Substitutions in an antibody Fv directed at NusA

The target is the probable transcription termination protein NusA of Halococcus morrhuae: MRVTLSDTALRHIALFEDVTGASAVDCLVDDDRVCFLVATGEMSDAIGPDGTTVEQVEERLDKRVSLVENADTAELFVANALAPAVVHNVTISENASTVAYAEVDRADTGVAIGRDGETIETARRLAERQFDIDDIELA

The starting Fv, with its heavy chain (HC) and light chain (LC) each numbered sequentially, is: VH: EVQLVQSGAEVKKPGSSVKVSCKASGYTFSRYNIGWVRQAPGQGLEWMGYIIPSIGRTQYAQKFQGRVTITADESTTTAYMELSGLTSDDTAVYYCAREYYGSGFDYWGQGTTVTVSS VL: EIVLTQSPDFQSVTPKEKVTITCRASQRISSYLHWYQQKPDQPPKLLIKFADDSISGVPSRFSGSGSGTDFTLTINGLEAEDAGTYYCQQSYEEPWTFGPGTKVDIK

A model of the two together, with the target as the first chain:
């Protein structure tokens, strides 16, 4: 499925690409934060030395920025979206709805959820947009 | 060499329409967007809208909504702006300009003078 | 609609001196602010994008600064060829808008 990008998302991607030299394939825009889905293999360019490049993006946008690395499979994608939490396995169940079951290291459950649930919610939004996954459950 | 070449000057009667062409060359047409900006005599610049040629999506300034149509033909690498219901307030130089998703208009056409007189 | 104001409206400046032009937005626009130069009977020319990013082929005497609502274009060492009108433009949200312009003349 092709993802529809708003005009605002397209402008943020253009700025991101100008600053970082990396490509983004999706962009979630909220009032106080932006999340870029970075092309596979380009995370180090996006982050830059000691995080200085992504900090420049934050300064230019005047918003917090988070990055998720894209992946070709739903299982790897979900694992990437929950980083830096350690994900041991992802199982996709396709019944009445499509649910990803992410087996997260017990010590990392809080990391996978994130502050105020931001990480898990961002992961759910991206997984729905990119893979038509209806929900992500932590196991 | 990036170039945007516009159609020639036009004199129009009130109530009629004008269609200005903008022929692009020197770059991959579908990778960039085209905006339209006008300038009344002795006045500043006024954004009219843009088109994203690869998907045909447009945005128009509310002031022109319902009167302006911006189109693009990838096979001829040409963008068009049509403005209907012309009044003397529409007398201006009309520019097409290239841009990349809000990165500024980096190349401009030479401008097309449209004069609306009764 | 985001209103841009510019100051001053007009400047007459001795060659080799510094020119400062300000642009103020009616709301925060991050760094989505661009600067153009227009000479009589010519289309505008992009000088600075994203508030402070230089453009290939534009002399280094032109620089931009600012973010949010207050932006500045600086010409450090005015040349005779720099006479013209300078516009800021925002691309933060549609409709995109221009400032009213600042005319710079050589004294």
């Amino acid at each position: 499925m092709r993802v529809t990008l708003s005009d605002t998302a397209l402008r943020h991607i253009a700025l991101f690409e100008d600053v970082t030299g990396a490509s983004a394939v999706d962009c979630l825009v909220d009032d106080d934060r932006v999340c870029f889905l970075v092309a596979t293999g380009e995370m180090s360019d996006a982050i830059g030395p000691d995080g200085t490049t992504v900090e420049q993006v934050e300064e230019r946008l005047d918003k917090r920025v988070s990055l998720v690395e894209n992946a070709d499979t739903a299982e790897l994608f979900v694992a990437n979206a929950l980083a830096p939490a350690v994900v041991h396995n992802v199982t996709i169940s396709e019944n009445a709805s499509t649910v990803a079951y992410a087996e997260v290291d017990r010590a990392d459950t809080g990391v996978a959820i994130g502050r105020d649930g931001e990480t898990i919610e961002t992961a759910r939004r991206l997984a729905e947009r990119q893979f038509d996954i209806d929900d992500i459950e932590l196991a | 060499e990036v170039q945007l070449v516009q159609s020639g000057a036009e004199v129009k009667k009130p109530g009629s329409s004008v269609k200005v062409s903008c022929k692009a060359s020197g770059y991959t047409f579908s990778r960039y967007n085209i905006g339209w900006v006008r300038q009344a005599p002795g006045q500043g610049l006024e954004w009219m809208g843009y088109i994203i040629p690869s998907i045909g999506r447009t945005q128009y300034a509310q002031k022109f909504q319902g009167r302006v149509t911006i189109t693009a033909d990838e096979s001829t690498t040409t963008a068009y702006m049509e403005l209907s219901g012309l009044t003397s307030d529409d007398t201006a130089v009309y520019y097409c300009a290239r841009e990349y998703y809000g990165s500024g208009f980096d190349y401009w056409g030479q401008g097309t003078t449209v004069t609306v007189s009764s | 609609e985001i209103v841009l104001t510019q100051s001053p409206d007009f400047q007459s400046v001795t060659p080799k001196e510094k020119v400062t032009i300000t642009c103020r937005a009616s709301q925060r626009i991050s760094s989505y602010l661009h600067w153009y130069q227009q000479k009589p009977d010519q289309p505008p020319k992009l000088l600075i994008k994203f508030a402070d990013d230089s453009i290939s082929g534009v002399p280094s005497r032109f620089s931009g600064s600012g973010s949010g609502t207050d932006f500045t274009l600086t010409i450090n060492g005015l040349e005779a060829e720099d006479a013209g009108t300078y516009y800021c433009q925002q691309s933060y949200e549609e409709p995109w808008t221009f400032g009213p312009g600042t005319k710079v003349d050589i004294k």

All structures and binding outcomes described here are computed predictions, not experimental measurements.

The way I see it, LC p.Phe50Trp is a predicted loss for binding relative to the starting design. In CDR-L2, Phe50 rests against target Leu15 and Asp18, and the larger indole also reaches Ala14. However, LC Ser31 loses a hydrogen bond to the backbone of target Arg60, and LC Tyr32 loses its bonds to the backbone of target Arg11 and His12. The extra bulk may displace neighboring CDR-L1.

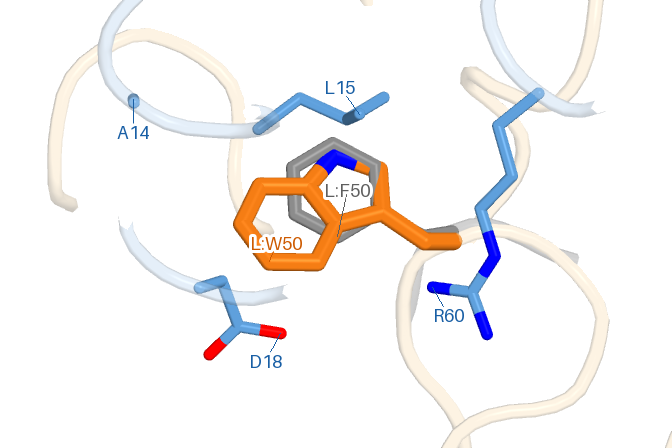
LC p.Phe50Trp, with the old side chain in gray, the new one in orange, and target Ala14, Leu15, Asp18 and Arg60 in blue. These views use one predicted model apiece and draw its polar contacts as dashes; the text goes by what most predictions agree on, which may be fewer bonds.

With HC p.Tyr101Glu, the binder is predicted to hold the target far less firmly. Tyr101, in CDR-H3, lies against target Leu10, whereas the mutant has no reliably modeled binding position. A carboxylate is probably a poor replacement for a ring covering a leucine.

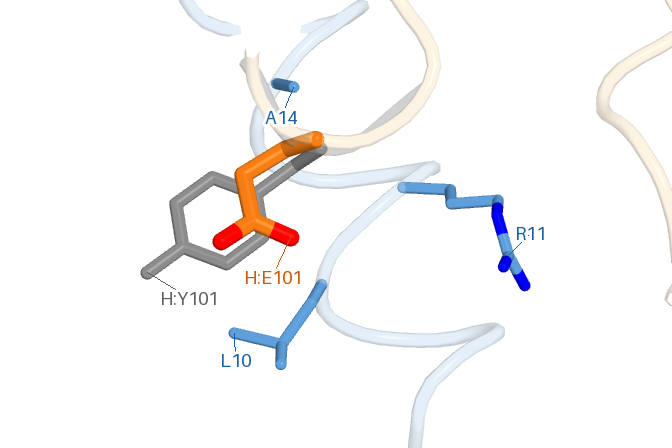
HC p.Tyr101Glu with target Leu10, Arg11 and Ala14.

Introducing LC p.Phe50Arg greatly decreases the predicted affinity. The ring that met target Leu15 and Asp18 is gone, and no dependable complex emerges. Although arginine could in principle pair with Asp18, this site appears to need an aromatic surface more than a charge.

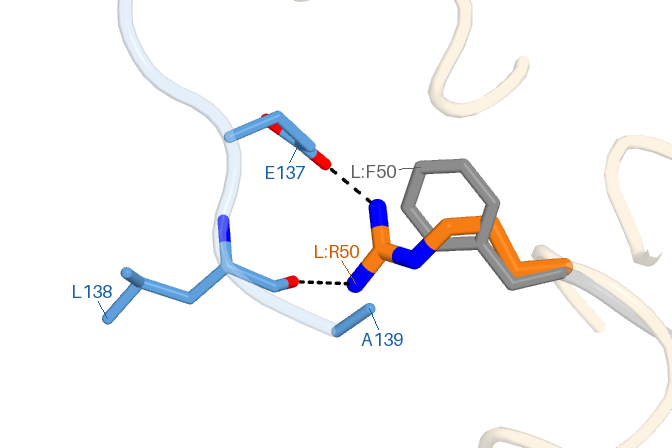
LC p.Phe50Arg, with the previous binder superimposed on the new pose, showing target Glu137, Leu138 and Ala139.

The modeled complex suggests that LC p.Phe50Tyr tightens binding, and this mutant becomes the running best. Tyrosine meets target Leu15 and Asp18 just as phenylalanine does, so the contacts do not explain the gain. Its hydroxyl may suit the partly polar surroundings without adding the bulk of tryptophan.

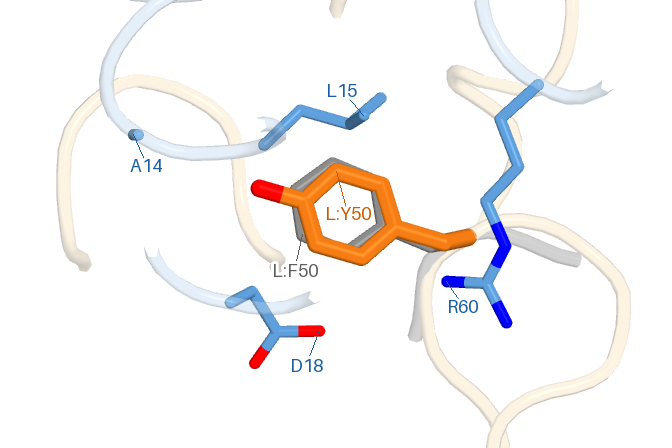
LC p.Phe50Tyr with target Ala14, Leu15, Asp18 and Arg60.

Carrying HC p.Ile55Lys, the binder is expected to bind far worse than the running best. Ile55, in CDR-H2, makes no persistent target contact, yet lysine leaves the placement of the binder uncertain. No lost contact of Ile55 accounts for this, although a charge near hydrophobic target Leu10 may be costly.

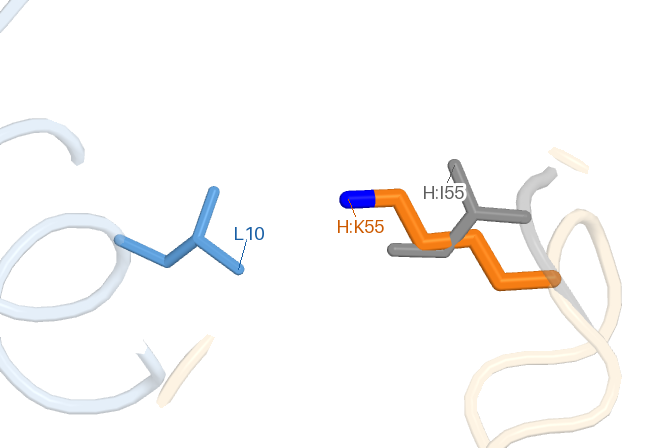
HC p.Ile55Lys with target Leu10.

As I read the prediction, HC p.Ile55Leu is a gain for binding, and it is carried forward. Leucine grazes target Leu10, where isoleucine has no steady contact, while HC Tyr100 loses its hydrogen bond to target Glu17. The different branching may fit this nonpolar spot better, though so light a contact is a weak explanation.

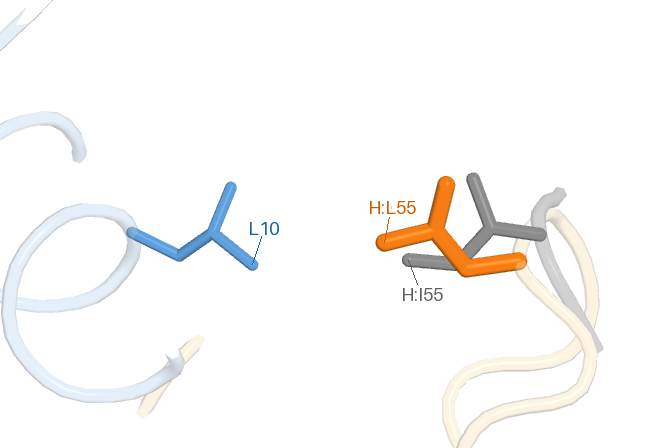
HC p.Ile55Leu with target Leu10.

With HC p.Gly102Asp, the modeled hold on the target is much weaker. Gly102, in CDR-H3, only brushes target Arg11, and the mutant cannot be placed with confidence. Despite the prospect of a salt bridge, the loop may lack room for a side chain or depend on the flexibility of glycine.

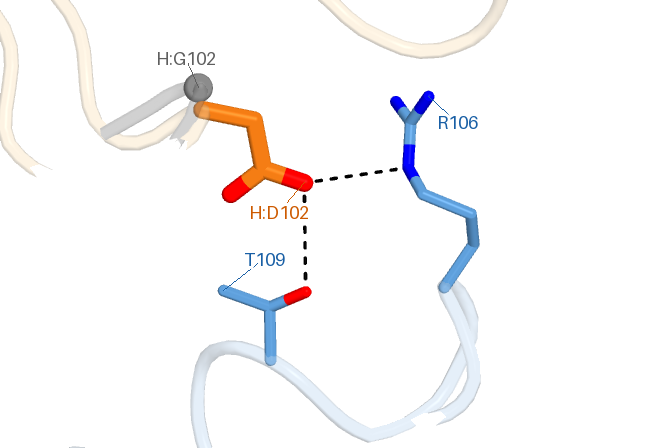
HC p.Gly102Asp, with the previous binder superimposed on the new pose, showing target Arg106 and Thr109.

Introducing LC p.Tyr32Trp sharply lowers the computed affinity. Tyr32, in CDR-L1, nestles among target Arg11, His12, Leu15 and Leu61, forming hydrogen bonds to His12 and the Arg11 backbone. Tryptophan gives no trustworthy complex, plausibly because it is too large for this niche and lacks the hydroxyl.

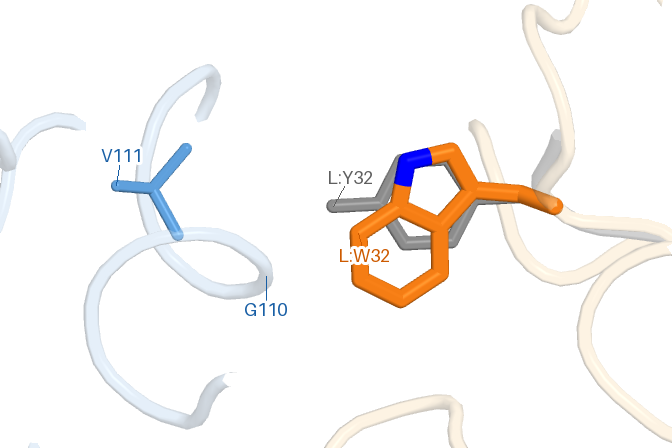
LC p.Tyr32Trp, with the previous binder superimposed on the new pose, showing target Gly110 and Val111.

The modeled complex suggests that LC p.Asp53Lys tightens binding, and the substitution joins the running best. Asp53, in CDR-L2, forms a salt bridge with target Arg60 but sits near the like charge of target Asp18. Lysine reverses the arrangement, bridging to Asp18 and lying against both residues, while the backbone of LC Tyr50 gains a hydrogen bond to Arg60. The exchange may pay because LC Asp52 already supplies Arg60 with a countercharge.

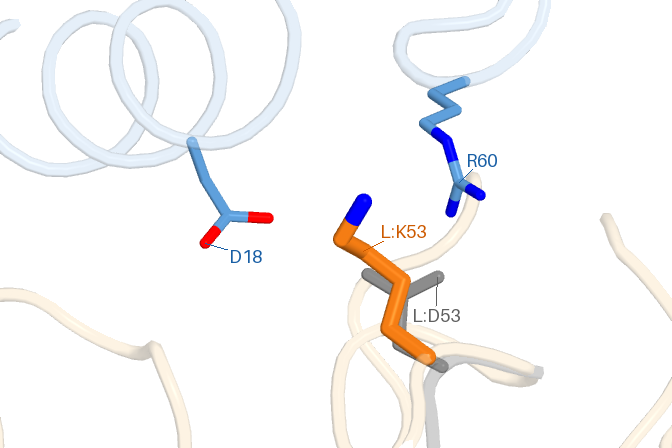
LC p.Asp53Lys with target Asp18 and Arg60.

Carrying LC p.Tyr32Asn, the binder is predicted to bind much worse than the running best, and its position on the target is unresolved. Asparagine can form hydrogen bonds, but it is probably too short to fill the space the ring occupies among target Arg11, His12, Leu15 and Leu61.

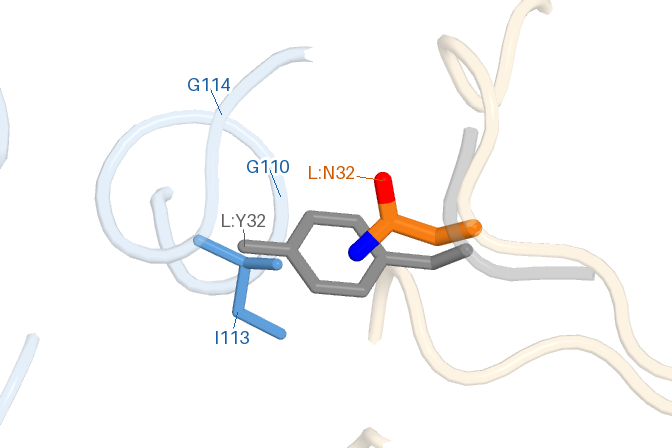
LC p.Tyr32Asn, with the previous binder superimposed on the new pose, showing target Gly110, Ile113 and Gly114.

To my eye, LC p.Tyr32Phe together with LC p.Tyr50Phe is a predicted loss for binding. Both rings keep their packing partners, but position 32 gives up its hydrogen bonds to target His12 and the Arg11 backbone, and LC Lys53 no longer presses against target Asp18. The missing bonds probably matter, but the mutant also undoes a favorable substitution at position 50, so the loss cannot be assigned to either alone.

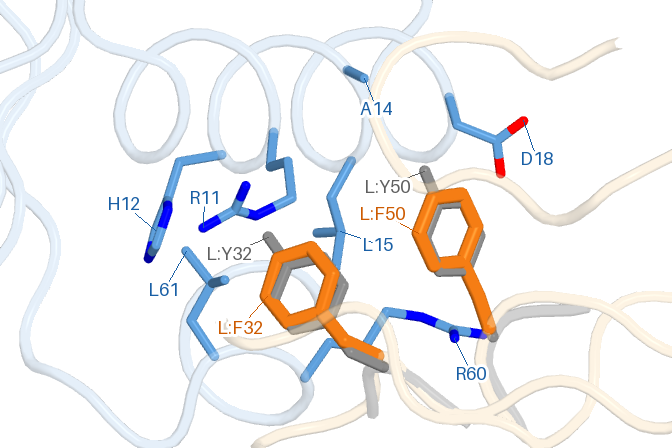
LC p.Tyr32Phe and LC p.Tyr50Phe with target Arg11, His12, Ala14, Leu15, Asp18, Arg60 and Leu61.

With LC p.Tyr32Thr, the binder is expected to hold the target far less firmly, and no well-defined complex is obtained. Threonine retains a hydroxyl but presumably can neither carry it as far as target His12 nor cover Leu15 and Leu61 as tyrosine does.

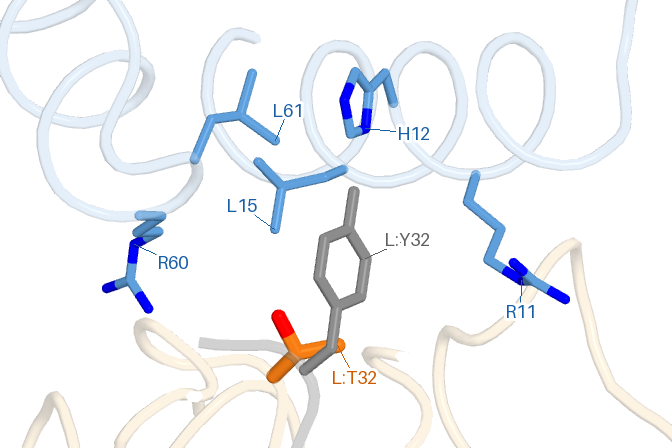
LC p.Tyr32Thr with target Arg11, His12, Leu15, Arg60 and Leu61.

Introducing LC p.Ser30Thr and LC p.Trp96Gln leaves the predicted affinity about the same, and neither is retained. In CDR-L1, threonine keeps serine's contact with target Leu61, but the hydrogen bond moves from the Leu61 backbone to that of Arg60. In CDR-L3, glutamine loses tryptophan's glancing contact with target Arg11, while HC Tyr100 regains its bond to target Glu17. These small changes may offset one another.

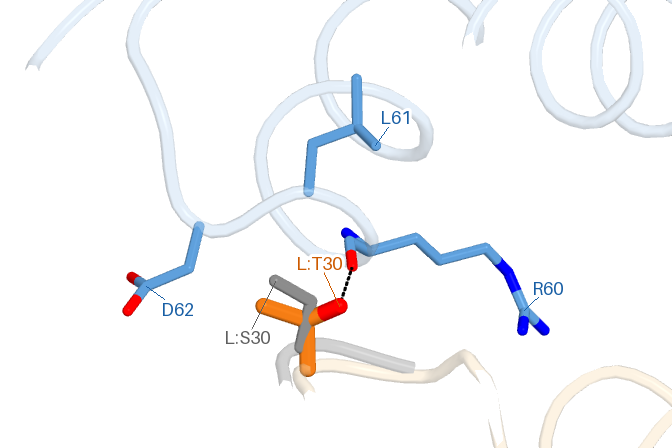
LC p.Ser30Thr with target Arg60, Leu61 and Asp62.

The modeled complex suggests that HC p.Tyr100Lys with LC p.Ser30Asn greatly loosens binding. Where Tyr100 rests on target Ala14, lysine only skims Ala14 and Glu17. Asparagine trades serine's hydrogen bond and packing at target Leu61 for faint contacts with Arg60, Leu61 and Asp62. Although HC Tyr101 gains contact with target Arg11 and Ala14, HC Tyr50 loses its hydrogen bond to target Asp7, LC Arg28 its salt bridge to target Asp62, and LC Ser31 its main-chain pairing with target Arg60. Such scattered losses suggest a shift of the whole Fv, which either substitution could cause.

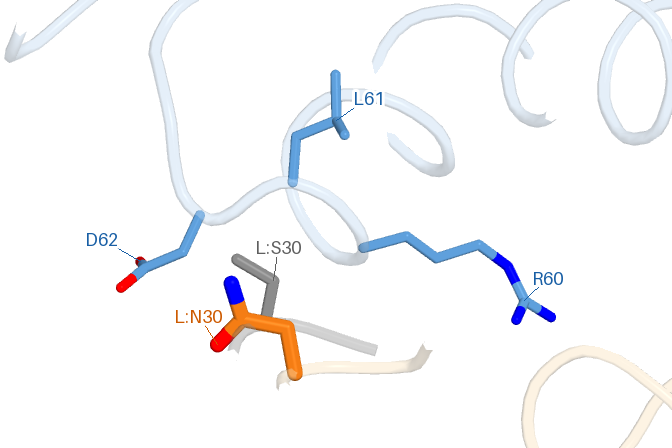
LC p.Ser30Asn with target Arg60, Leu61 and Asp62.

Carrying LC p.Ser30Gly and LC p.Trp96Tyr, the binder is predicted to bind better than the running best, and both are kept. Tyr96 settles against target Arg11, which tryptophan only grazes, and HC Tyr50 gains packing with target Asp7. Glycine gives up serine's hydrogen bond and merely brushes target Arg60, Leu61 and Asp62. Target Arg60 also loses packing with LC Lys53 and a hydrogen bond from LC Ser31 to its backbone. Better coverage of Arg11 may outweigh these losses, or glycine may relax the loop; neither substitution is tested alone.

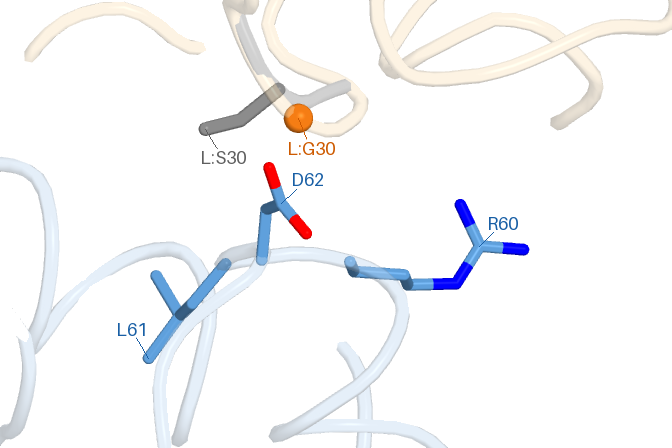
LC p.Ser30Gly with target Arg60, Leu61 and Asp62.

The best design overall combines HC p.Ile55Leu with LC p.Ser30Gly, p.Phe50Tyr, p.Asp53Lys and p.Trp96Tyr. It has a confidently modeled interface and is predicted to bind far better than the starting design. Its sequence is: VH: EVQLVQSGAEVKKPGSSVKVSCKASGYTFSRYNIGWVRQAPGQGLEWMGYIIPSLGRTQYAQKFQGRVTITADESTTTAYMELSGLTSDDTAVYYCAREYYGSGFDYWGQGTTVTVSS VL: EIVLTQSPDFQSVTPKEKVTITCRASQRIGSYLHWYQQKPDQPPKLLIKYADKSISGVPSRFSGSGSGTDFTLTINGLEAEDAGTYYCQQSYEEPYTFGPGTKVDIK

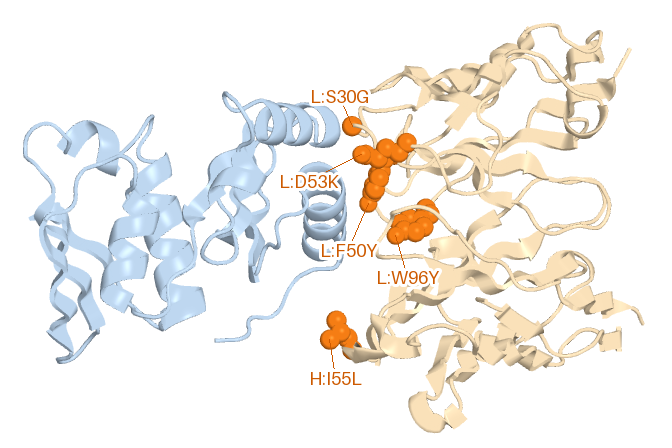
The whole final complex, with the target in pale blue, the binder in pale orange, and side chains that differ from the start as orange spheres.

Against NusA, the predictions favor tyrosines along the target helix spanning Asp7 to Asp18. LC Tyr32 offers both a ring and hydrogen bonds around target Arg11 and His12, LC Tyr50 covers Leu15 and Asp18, and HC Tyr100 and Tyr101 cover Ala14 and Leu10. They also favor leucine at HC 55, glycine at HC 102, and LC Gly30 and Tyr96 as a pair. Polar partners surround this core: HC Tyr50, Arg57 and Gln59 for target Asp7, LC Glu94 for target Arg11, LC Lys49 and Lys53 for target Asp18, LC Asp52 for target Arg60, and LC Arg28 for target Asp62. The predictions disfavor tryptophan at LC 32 or 50, small polar residues at LC 32, and the charged replacements tried at LC 50 and HC 55, 101 and 102, even where an opposite charge lies nearby on the target.